# Pairing a minibinder with the strands of CsgC

An arginine, long and positively charged, stands out among the mostly small side chains along one strand of CsgC, a curli assembly protein from Pontibacter ummariensis. A 94-residue minibinder lies against this target, pairing two of its own strands with the target's. All structures and binding outcomes here are computational estimates, and none has been measured.

Target sequence: MILSGQTSGVPLNAGLYEAHIKAELDGRTLRIKNVFENNSSKPVDFRYKFKLERTGKSGSAISSQSGTLRAAPGEEVNLSATRVSIHVGDTCTLVLHVYDGSTPIAHDTVTVPAN

Starting binder: EEEEEEEEEEEIEEWLEGGPWIEVENLADSPTRVDVTIKGPDPMLVVIIVKTDDGKYERYYVKLDPDADSGGEVRVSIYLPPGSSVFVVFFPPQ

The predicted pose of the binder on its target:
Amino acid sequence: MILSGQTSGVPLNAGLYEAHIKAELDGRTLRIKNVFENNSSKPVDFRYKFKLERTGKSGSAISSQSGTLRAAPGEEVNLSATRVSIHVGDTCTLVLHVYDGSTPIAHDTVTVPAN
Amino acid sequence: EEEEEEEEEEEIEEWLEGGPWIEVENLADSPTRVDVTIKGPDPMLVVIIVKTDDGKYERYYVKLDPDADSGGEVRVSIYLPPGSSVFVVFFPPQ
Repeated sequence: MILSGQTSGVPLNAGLYEAHIKAELDGRTLRIKNVFENNSSKPVDFRYKFKLERTGKSGSAISSQSGTLRAAPGEEVNLSATRVSIHVGDTCTLVLHVYDGSTPIAHDTVTVPAN
Repeated sequence: EEEEEEEEEEEIEEWLEGGPWIEVENLADSPTRVDVTIKGPDPMLVVIIVKTDDGKYERYYVKLDPDADSGGEVRVSIYLPPGSSVFVVFFPPQ
């Protein structure tokens, strides 16, 4: 099962910057790969924040990842891969935000319902 | 050298079978900060394993106490160099 989300809410230079959470549930493991695409003609210095929140009957887990990088014009940058143990009844919410300074330039959200 | 790496990988896989876990790999060419928070009702042994990009492993053990100010919350912060991975495995006491 492949899970993918896309939201639009960043009006600056529509389509120039893309953030993608590529999530796949493989048995007891949720496999996640985060990607940023600079589709502009200029390099961008960016920072990203990724948050995973898994909640279930036995408790919760939150993982946050952040970094500062530079993407060349036209570059697709792999940011991180995360694997997390998943049990029946767990729900995972995945949120990726990308910023240029204080300006949000891309984001993505994926929810994995465990039903 | 290679034999030692395979022993570490087998041990880590056994630990991943034993309890809740999170693995993060930094795919970028610059550092990533990783924060992991797990909440549970019992004291825990937290095993943190950093695999560097040359294939070596570094282990850290942290014992967390639910009576601490965290309220049964385990928080781990790791600075992860490019190409490195961190595994965080939580073992509640028996």

That arginine is target R83. Binder strand 1 runs beside target A81 to S85, and binder strand 2 beside target S60 to S66. Each trial changes the running best, initially the starting binder, and is compared with it.

## The paired strands and their surroundings

Trial 1 is E25I, with no predicted change in affinity. Glutamate and isoleucine in this strand 1 position make the same backbone hydrogen bond with target A81. Such bonds join main-chain atoms, so very different side chains can support them.

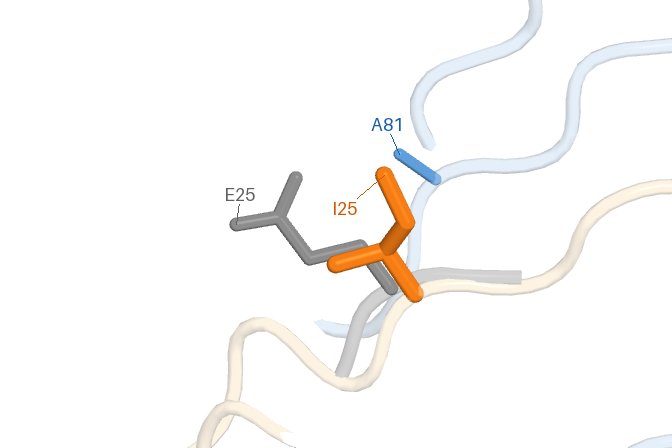
E25I beside target A81, with the old side chain gray, the new one orange and target residues blue. Dashes in these pictures mark polar contacts in a single prediction; the text goes by what most predictions agree on, which may be fewer bonds.

Carrying L27M, the binder in trial 2 is expected to bind no differently. In the loop after strand 1, methionine keeps leucine's packing against target K33, N78, S80 and A81. It loses the packing on target L79 but retains the backbone bond to it.

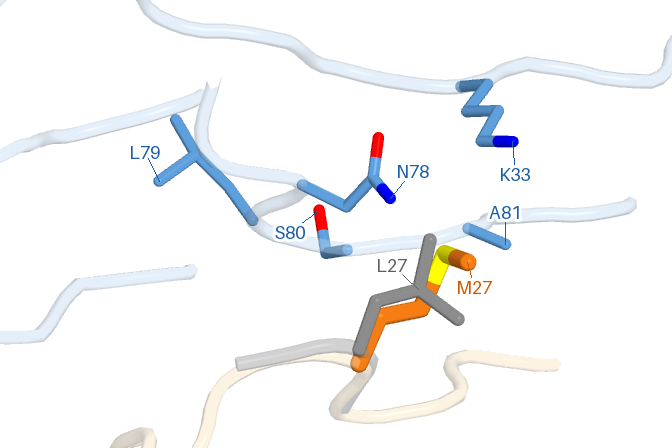
L27M with target K33 and N78 to A81.

In trial 3, the modelled affinity of D29E+D35E matches that of the running best. Both acidic side chains grow by one carbon. Binder position 29 still only grazes target L69, and position 35 keeps its backbone bond with target S64.

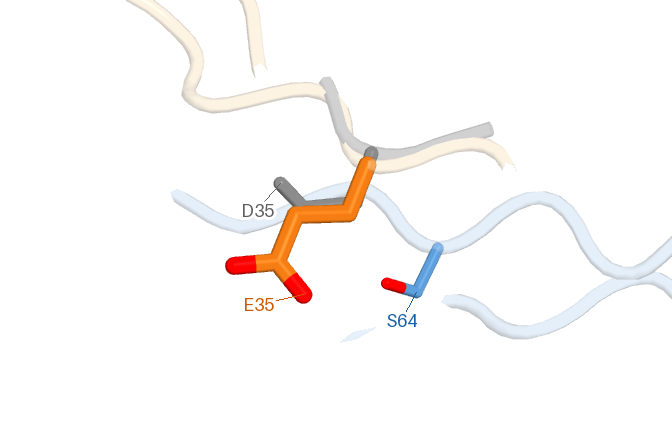
D35E beside target S64.

The model says L16F, trial 4, leaves binding strength as it is. Leucine in the binder's first helix only brushes target R83, and phenylalanine finds no lasting contact, so little is lost.

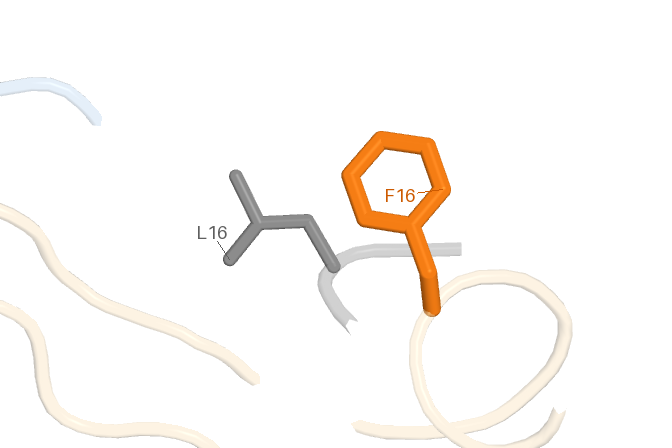
L16F, with the old binder laid onto the new pose and no target residue near enough to draw.

For L27T in trial 5, the computed effect on binding is neutral. The smaller, polar threonine gives up all of leucine's packing and makes just a hydrogen bond to the backbone of target L79. That packing looks extensive but appears dispensable.

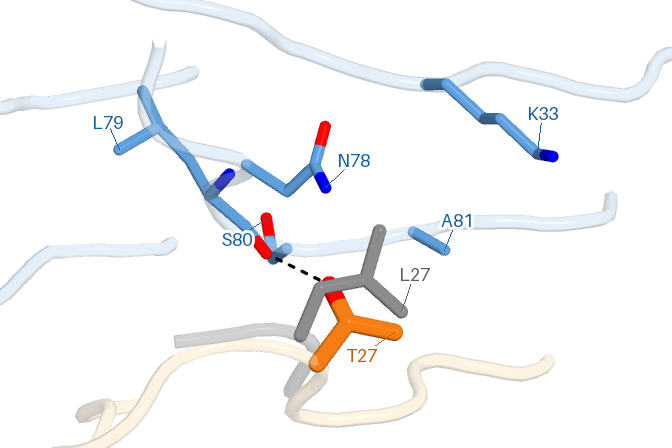
L27T with target K33 and N78 to A81.

The E25S+T37I variant of trial 6 is predicted to bind about as strongly as the running best. Both positions keep their backbone bonds, to target A81 and I62 respectively, and binder A28 adds one with target L79. None of the changes so far is carried forward.

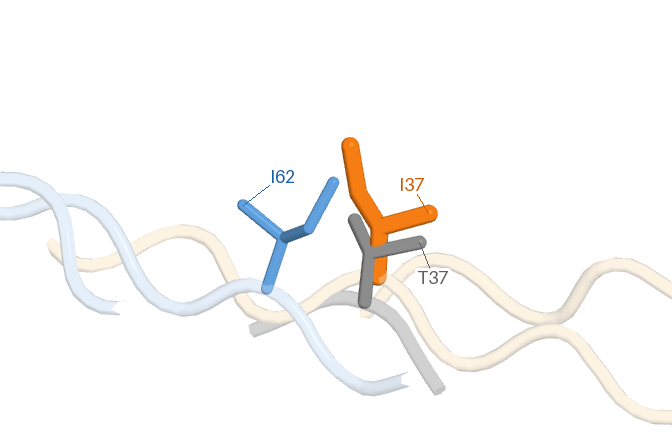
T37I beside target I62.

Trial 7, V24P, brings a predicted gain in affinity. Proline packs against target Q65, as valine does, and the new contacts come from its neighbors in strand 1. Binder I22 now packs on target L52 and T82, and binder E25 on target A81. Proline's ring restricts the backbone and may hold the strand in a shape that fits more closely. V24P enters the running best.

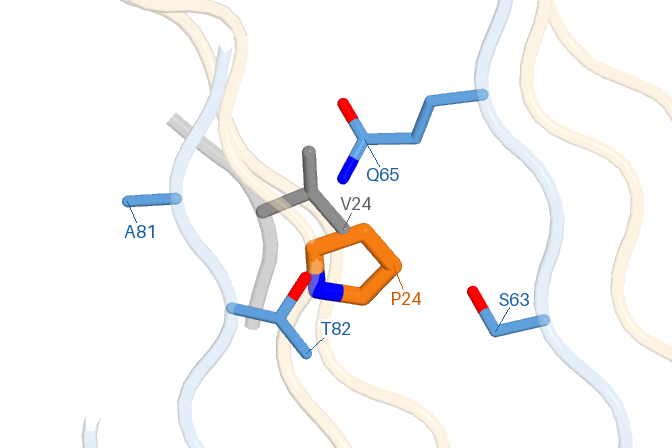
V24P with target S63, Q65, A81 and T82.

## The helix and the outer positions

With L16R, the binder in trial 8 is expected to bind more strongly than the running best. Leucine has no stable target contact here, while arginine comes close to target R83. Like charges ordinarily repel, so the contacts do not explain the gain. L16R is kept.

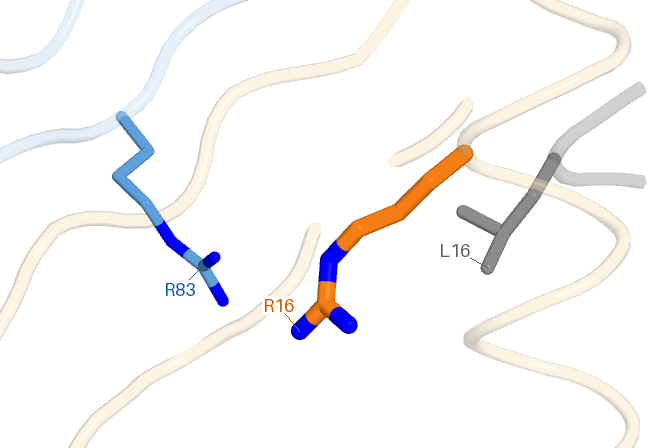
L16R near target R83.

The computed affinity of K63Y, trial 9, is level with that of the running best. Neither lysine nor tyrosine at this position in binder strand 4 makes steady contact with the target. The change is not kept.

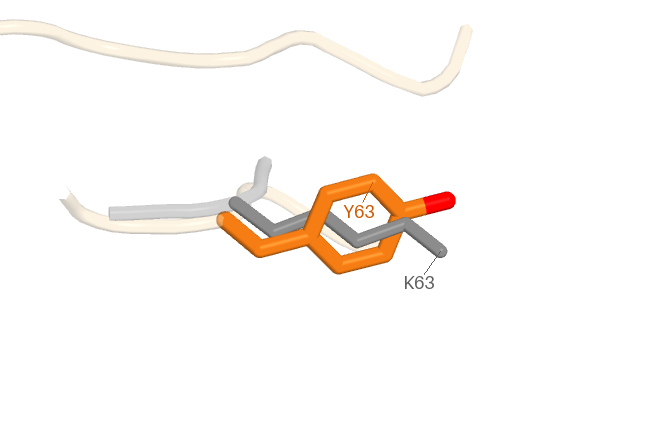
K63Y, with no target residue near enough to draw.

## Around target Q65 and S85

In the model, V34T in trial 10 leaves the interface about as strong. Threonine has nearly the shape of valine and packs on target Q65 in the same way. Elsewhere, the backbone of binder E25 gains a hydrogen bond to target Q65, while binder F90 loses its packing on target A61. Valine stays.

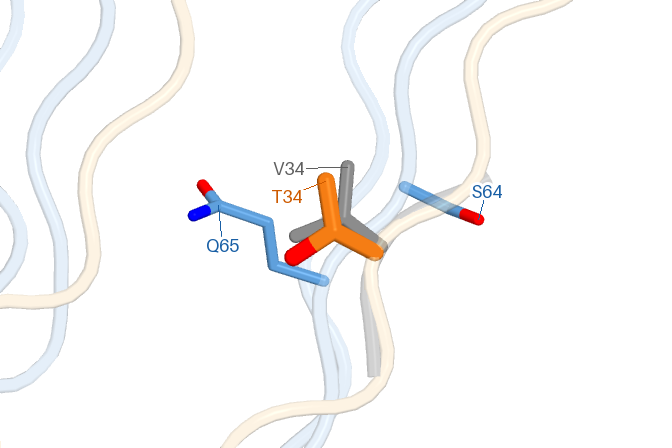
V34T with target S64 and Q65.

Trial 11 is P20D+T32S, and its predicted effect on binding is favorable. In the loop before strand 1, proline only packs on target H87. Aspartate keeps that contact and adds a salt bridge with target R54 and a hydrogen bond to target S85, a good chemical match for a basic, polar patch.

In strand 2, the switch from threonine to serine trades packing on target Y48 for a hydrogen bond to target Q65. The backbone of binder E25 also bonds to that glutamine, while binder P24 stops packing on it. Neither change is tried alone, so the credit cannot be divided. Both are carried forward.

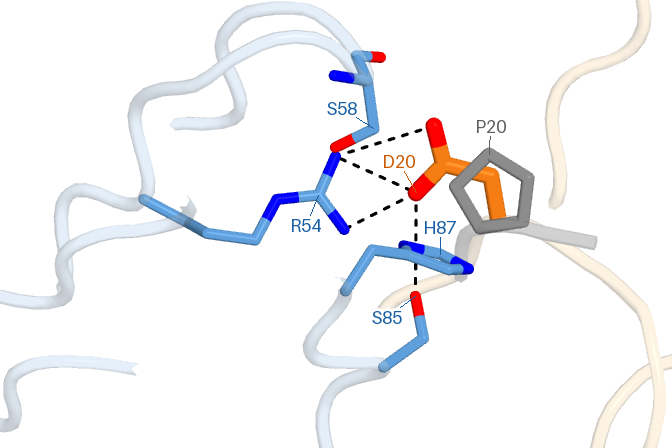
P20D with target R54, S58, S85 and H87.

The W21T variant of trial 12 is predicted to bind less strongly. Tryptophan in strand 1 spreads across target T29, R83, V84 and S85. Threonine keeps the backbone bonds to target S85 and adds a side-chain hydrogen bond there, but loses all that packing. Binder D20 also loses its bond to target S85, and binder E23 its salt bridge with target R83. A small polar group seems a poor substitute for a broad ring, and W21 stays.

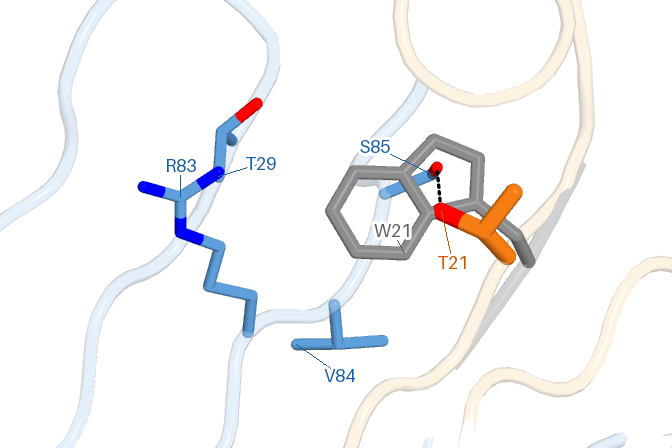
W21T with target T29, R83, V84 and S85.

Trial 13, N26M, gives a computed loss in affinity. Asparagine at the end of strand 1 only skims target Q65 and L79, whereas methionine packs on target Q65. Binder S32 loses its hydrogen bond to that glutamine and binder L27 its backbone bond with target L79, although the backbone of binder G19 gains a bond to target H87. The longer, nonpolar side chain may disturb the hydrogen bonding around it. N26 stays.

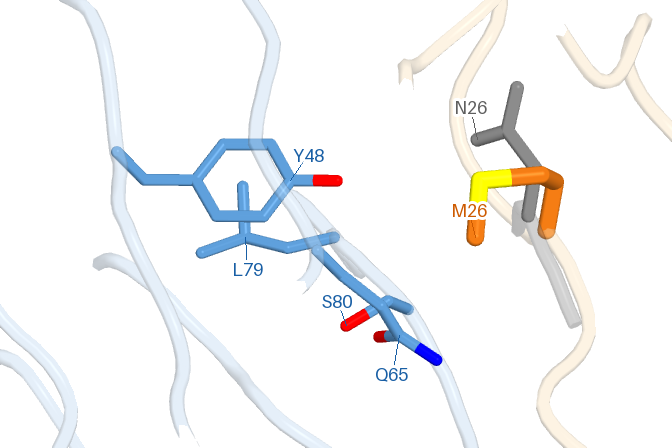
N26M with target Y48, Q65, L79 and S80.

Carrying W21F, the binder in trial 14 is modelled as binding about as well as the running best. Phenylalanine no longer reaches target T29 but keeps the backbone bonds and the packing on target R83, V84 and S85. Binder R16 now packs on target R83 too. The salt bridge from binder E23 disappears, as it does with W21T, so the penalty in that trial more likely reflects the missing ring. W21F is not kept.

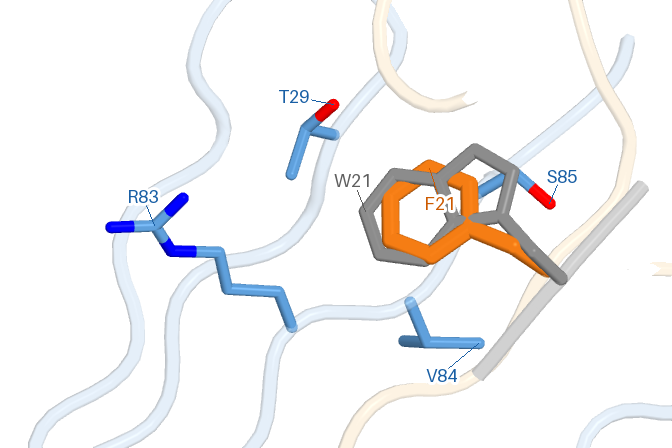
W21F with target T29, R83, V84 and S85.

## Along strand 2 and beside strand 1

The predicted affinity of D35N in trial 15 equals that of the running best. Removing the charge leaves the backbone bond with target S64 in place, as lengthening the side chain does in trial 3.

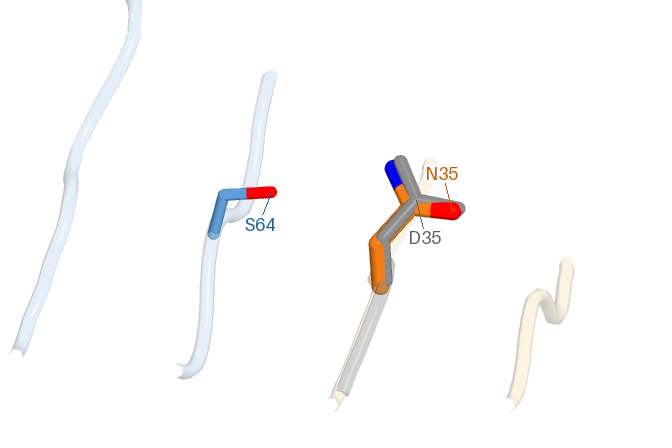
D35N beside target S64.

The model finds that V36I, trial 16, neither strengthens nor weakens binding. Valine in strand 2 lies at the edge of contact with target I62 and S63. Isoleucine's extra carbon lets it pack on target S63, with no evident return.

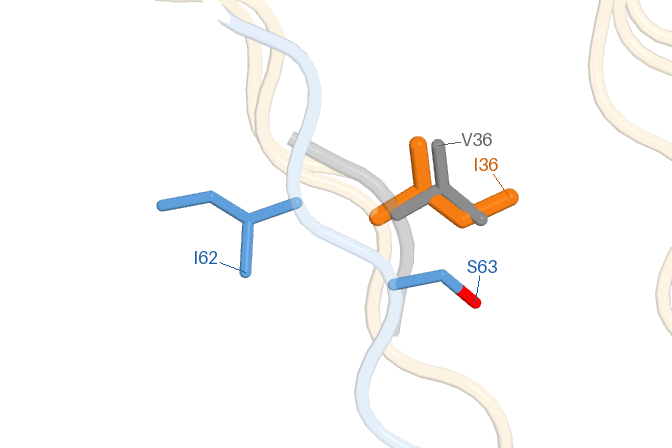
V36I with target I62 and S63.

For G19A+R33K in trial 17, the expected effect on binding is nil. Binder loop position 19 remains marginal to target S85 and H87, and position 33 keeps its backbone bond with target S66. Binder D20 rearranges, losing its bond to target S85 and exchanging packing on target H87 for a hydrogen bond. It also packs on target R54 and approaches the like charge of target D90.

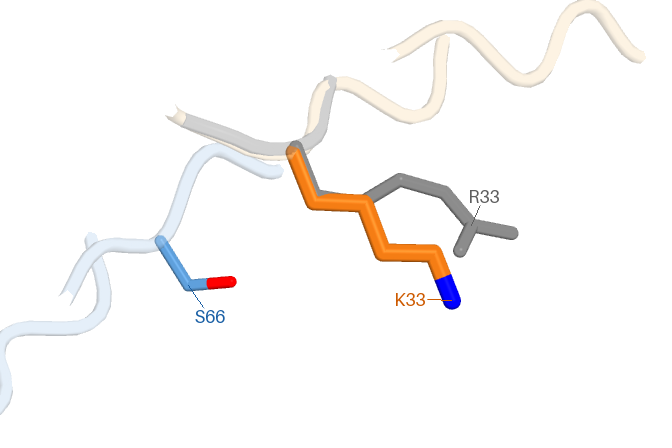
R33K beside target S66.

The W21F+I22V variant of trial 18 is predicted to bind about as strongly. Phenylalanine again covers target R83 to S85 without reaching target T29. Valine keeps isoleucine's packing on target V84 but loses target L52, S63 and T82. New contacts may compensate: binder R16 packs on target R83, binder V36 packs on target S63, and binder D20 bonds to target H87.

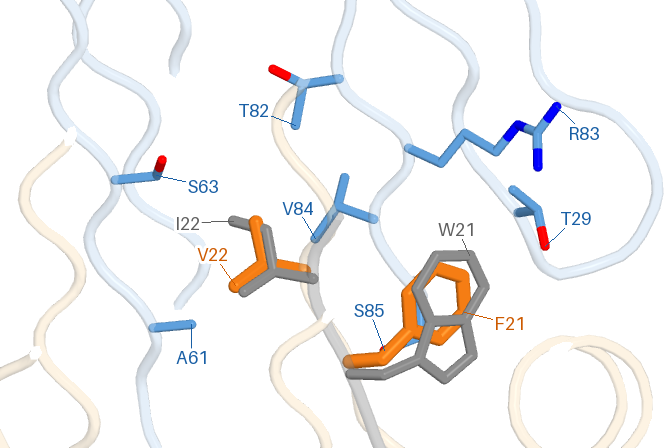
W21F+I22V with target T29, A61, S63 and T82 to S85.

Trial 19, R33K alone, shows no computed change in affinity. Lysine preserves both the positive charge and the backbone bond with target S66. None of the changes in trials 15 to 19 is kept.

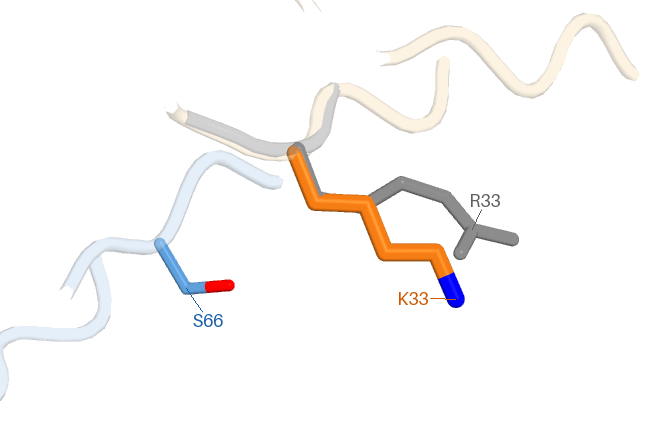
R33K on its own, beside target S66.

## The whole interface

The best design overall is that of trial 11, carrying L16R+P20D+V24P+T32S. It is predicted to bind far better than the starting binder, and its interface is modelled with confidence.

Final binder: EEEEEEEEEEEIEEWREGGDWIEPENLADSPSRVDVTIKGPDPMLVVIIVKTDDGKYERYYVKLDPDADSGGEVRVSIYLPPGSSVFVVFFPPQ

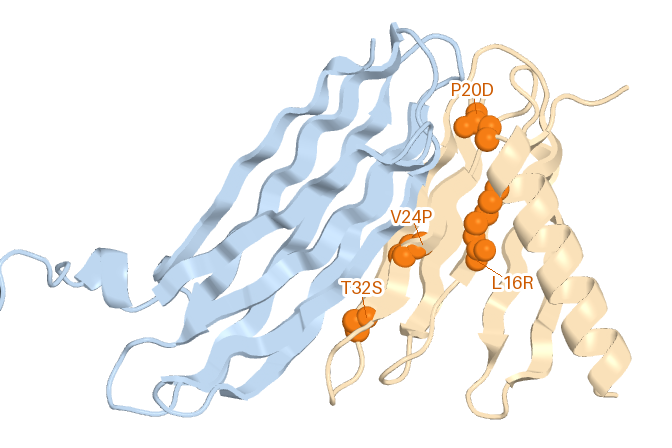
The final complex, with the target pale blue, the binder pale orange and side chains that differ from the start as orange spheres.

The predictions favor a binder that pairs with two target strands. Binder positions 21, 23 and 25 make backbone bonds with target S85, R83 and A81, while 33, 35, 37 and 39 do so with target S66, S64, I62 and S60. The side chains tried at 25, 33, 35 and 37 make little predicted difference, as do those at loop position 27.

The side-chain preferences are more local. The predictions favor an aromatic ring at binder position 21, tryptophan or phenylalanine, lying over target R83 to S85, and proline at 24. They favor aspartate at 20, facing target R54, together with serine at 32, bonding to target Q65. Arginine at 16 is also preferred, for reasons the contacts leave open. They argue against a small polar residue such as threonine at 21, and against replacing the compact, polar asparagine at 26 with methionine.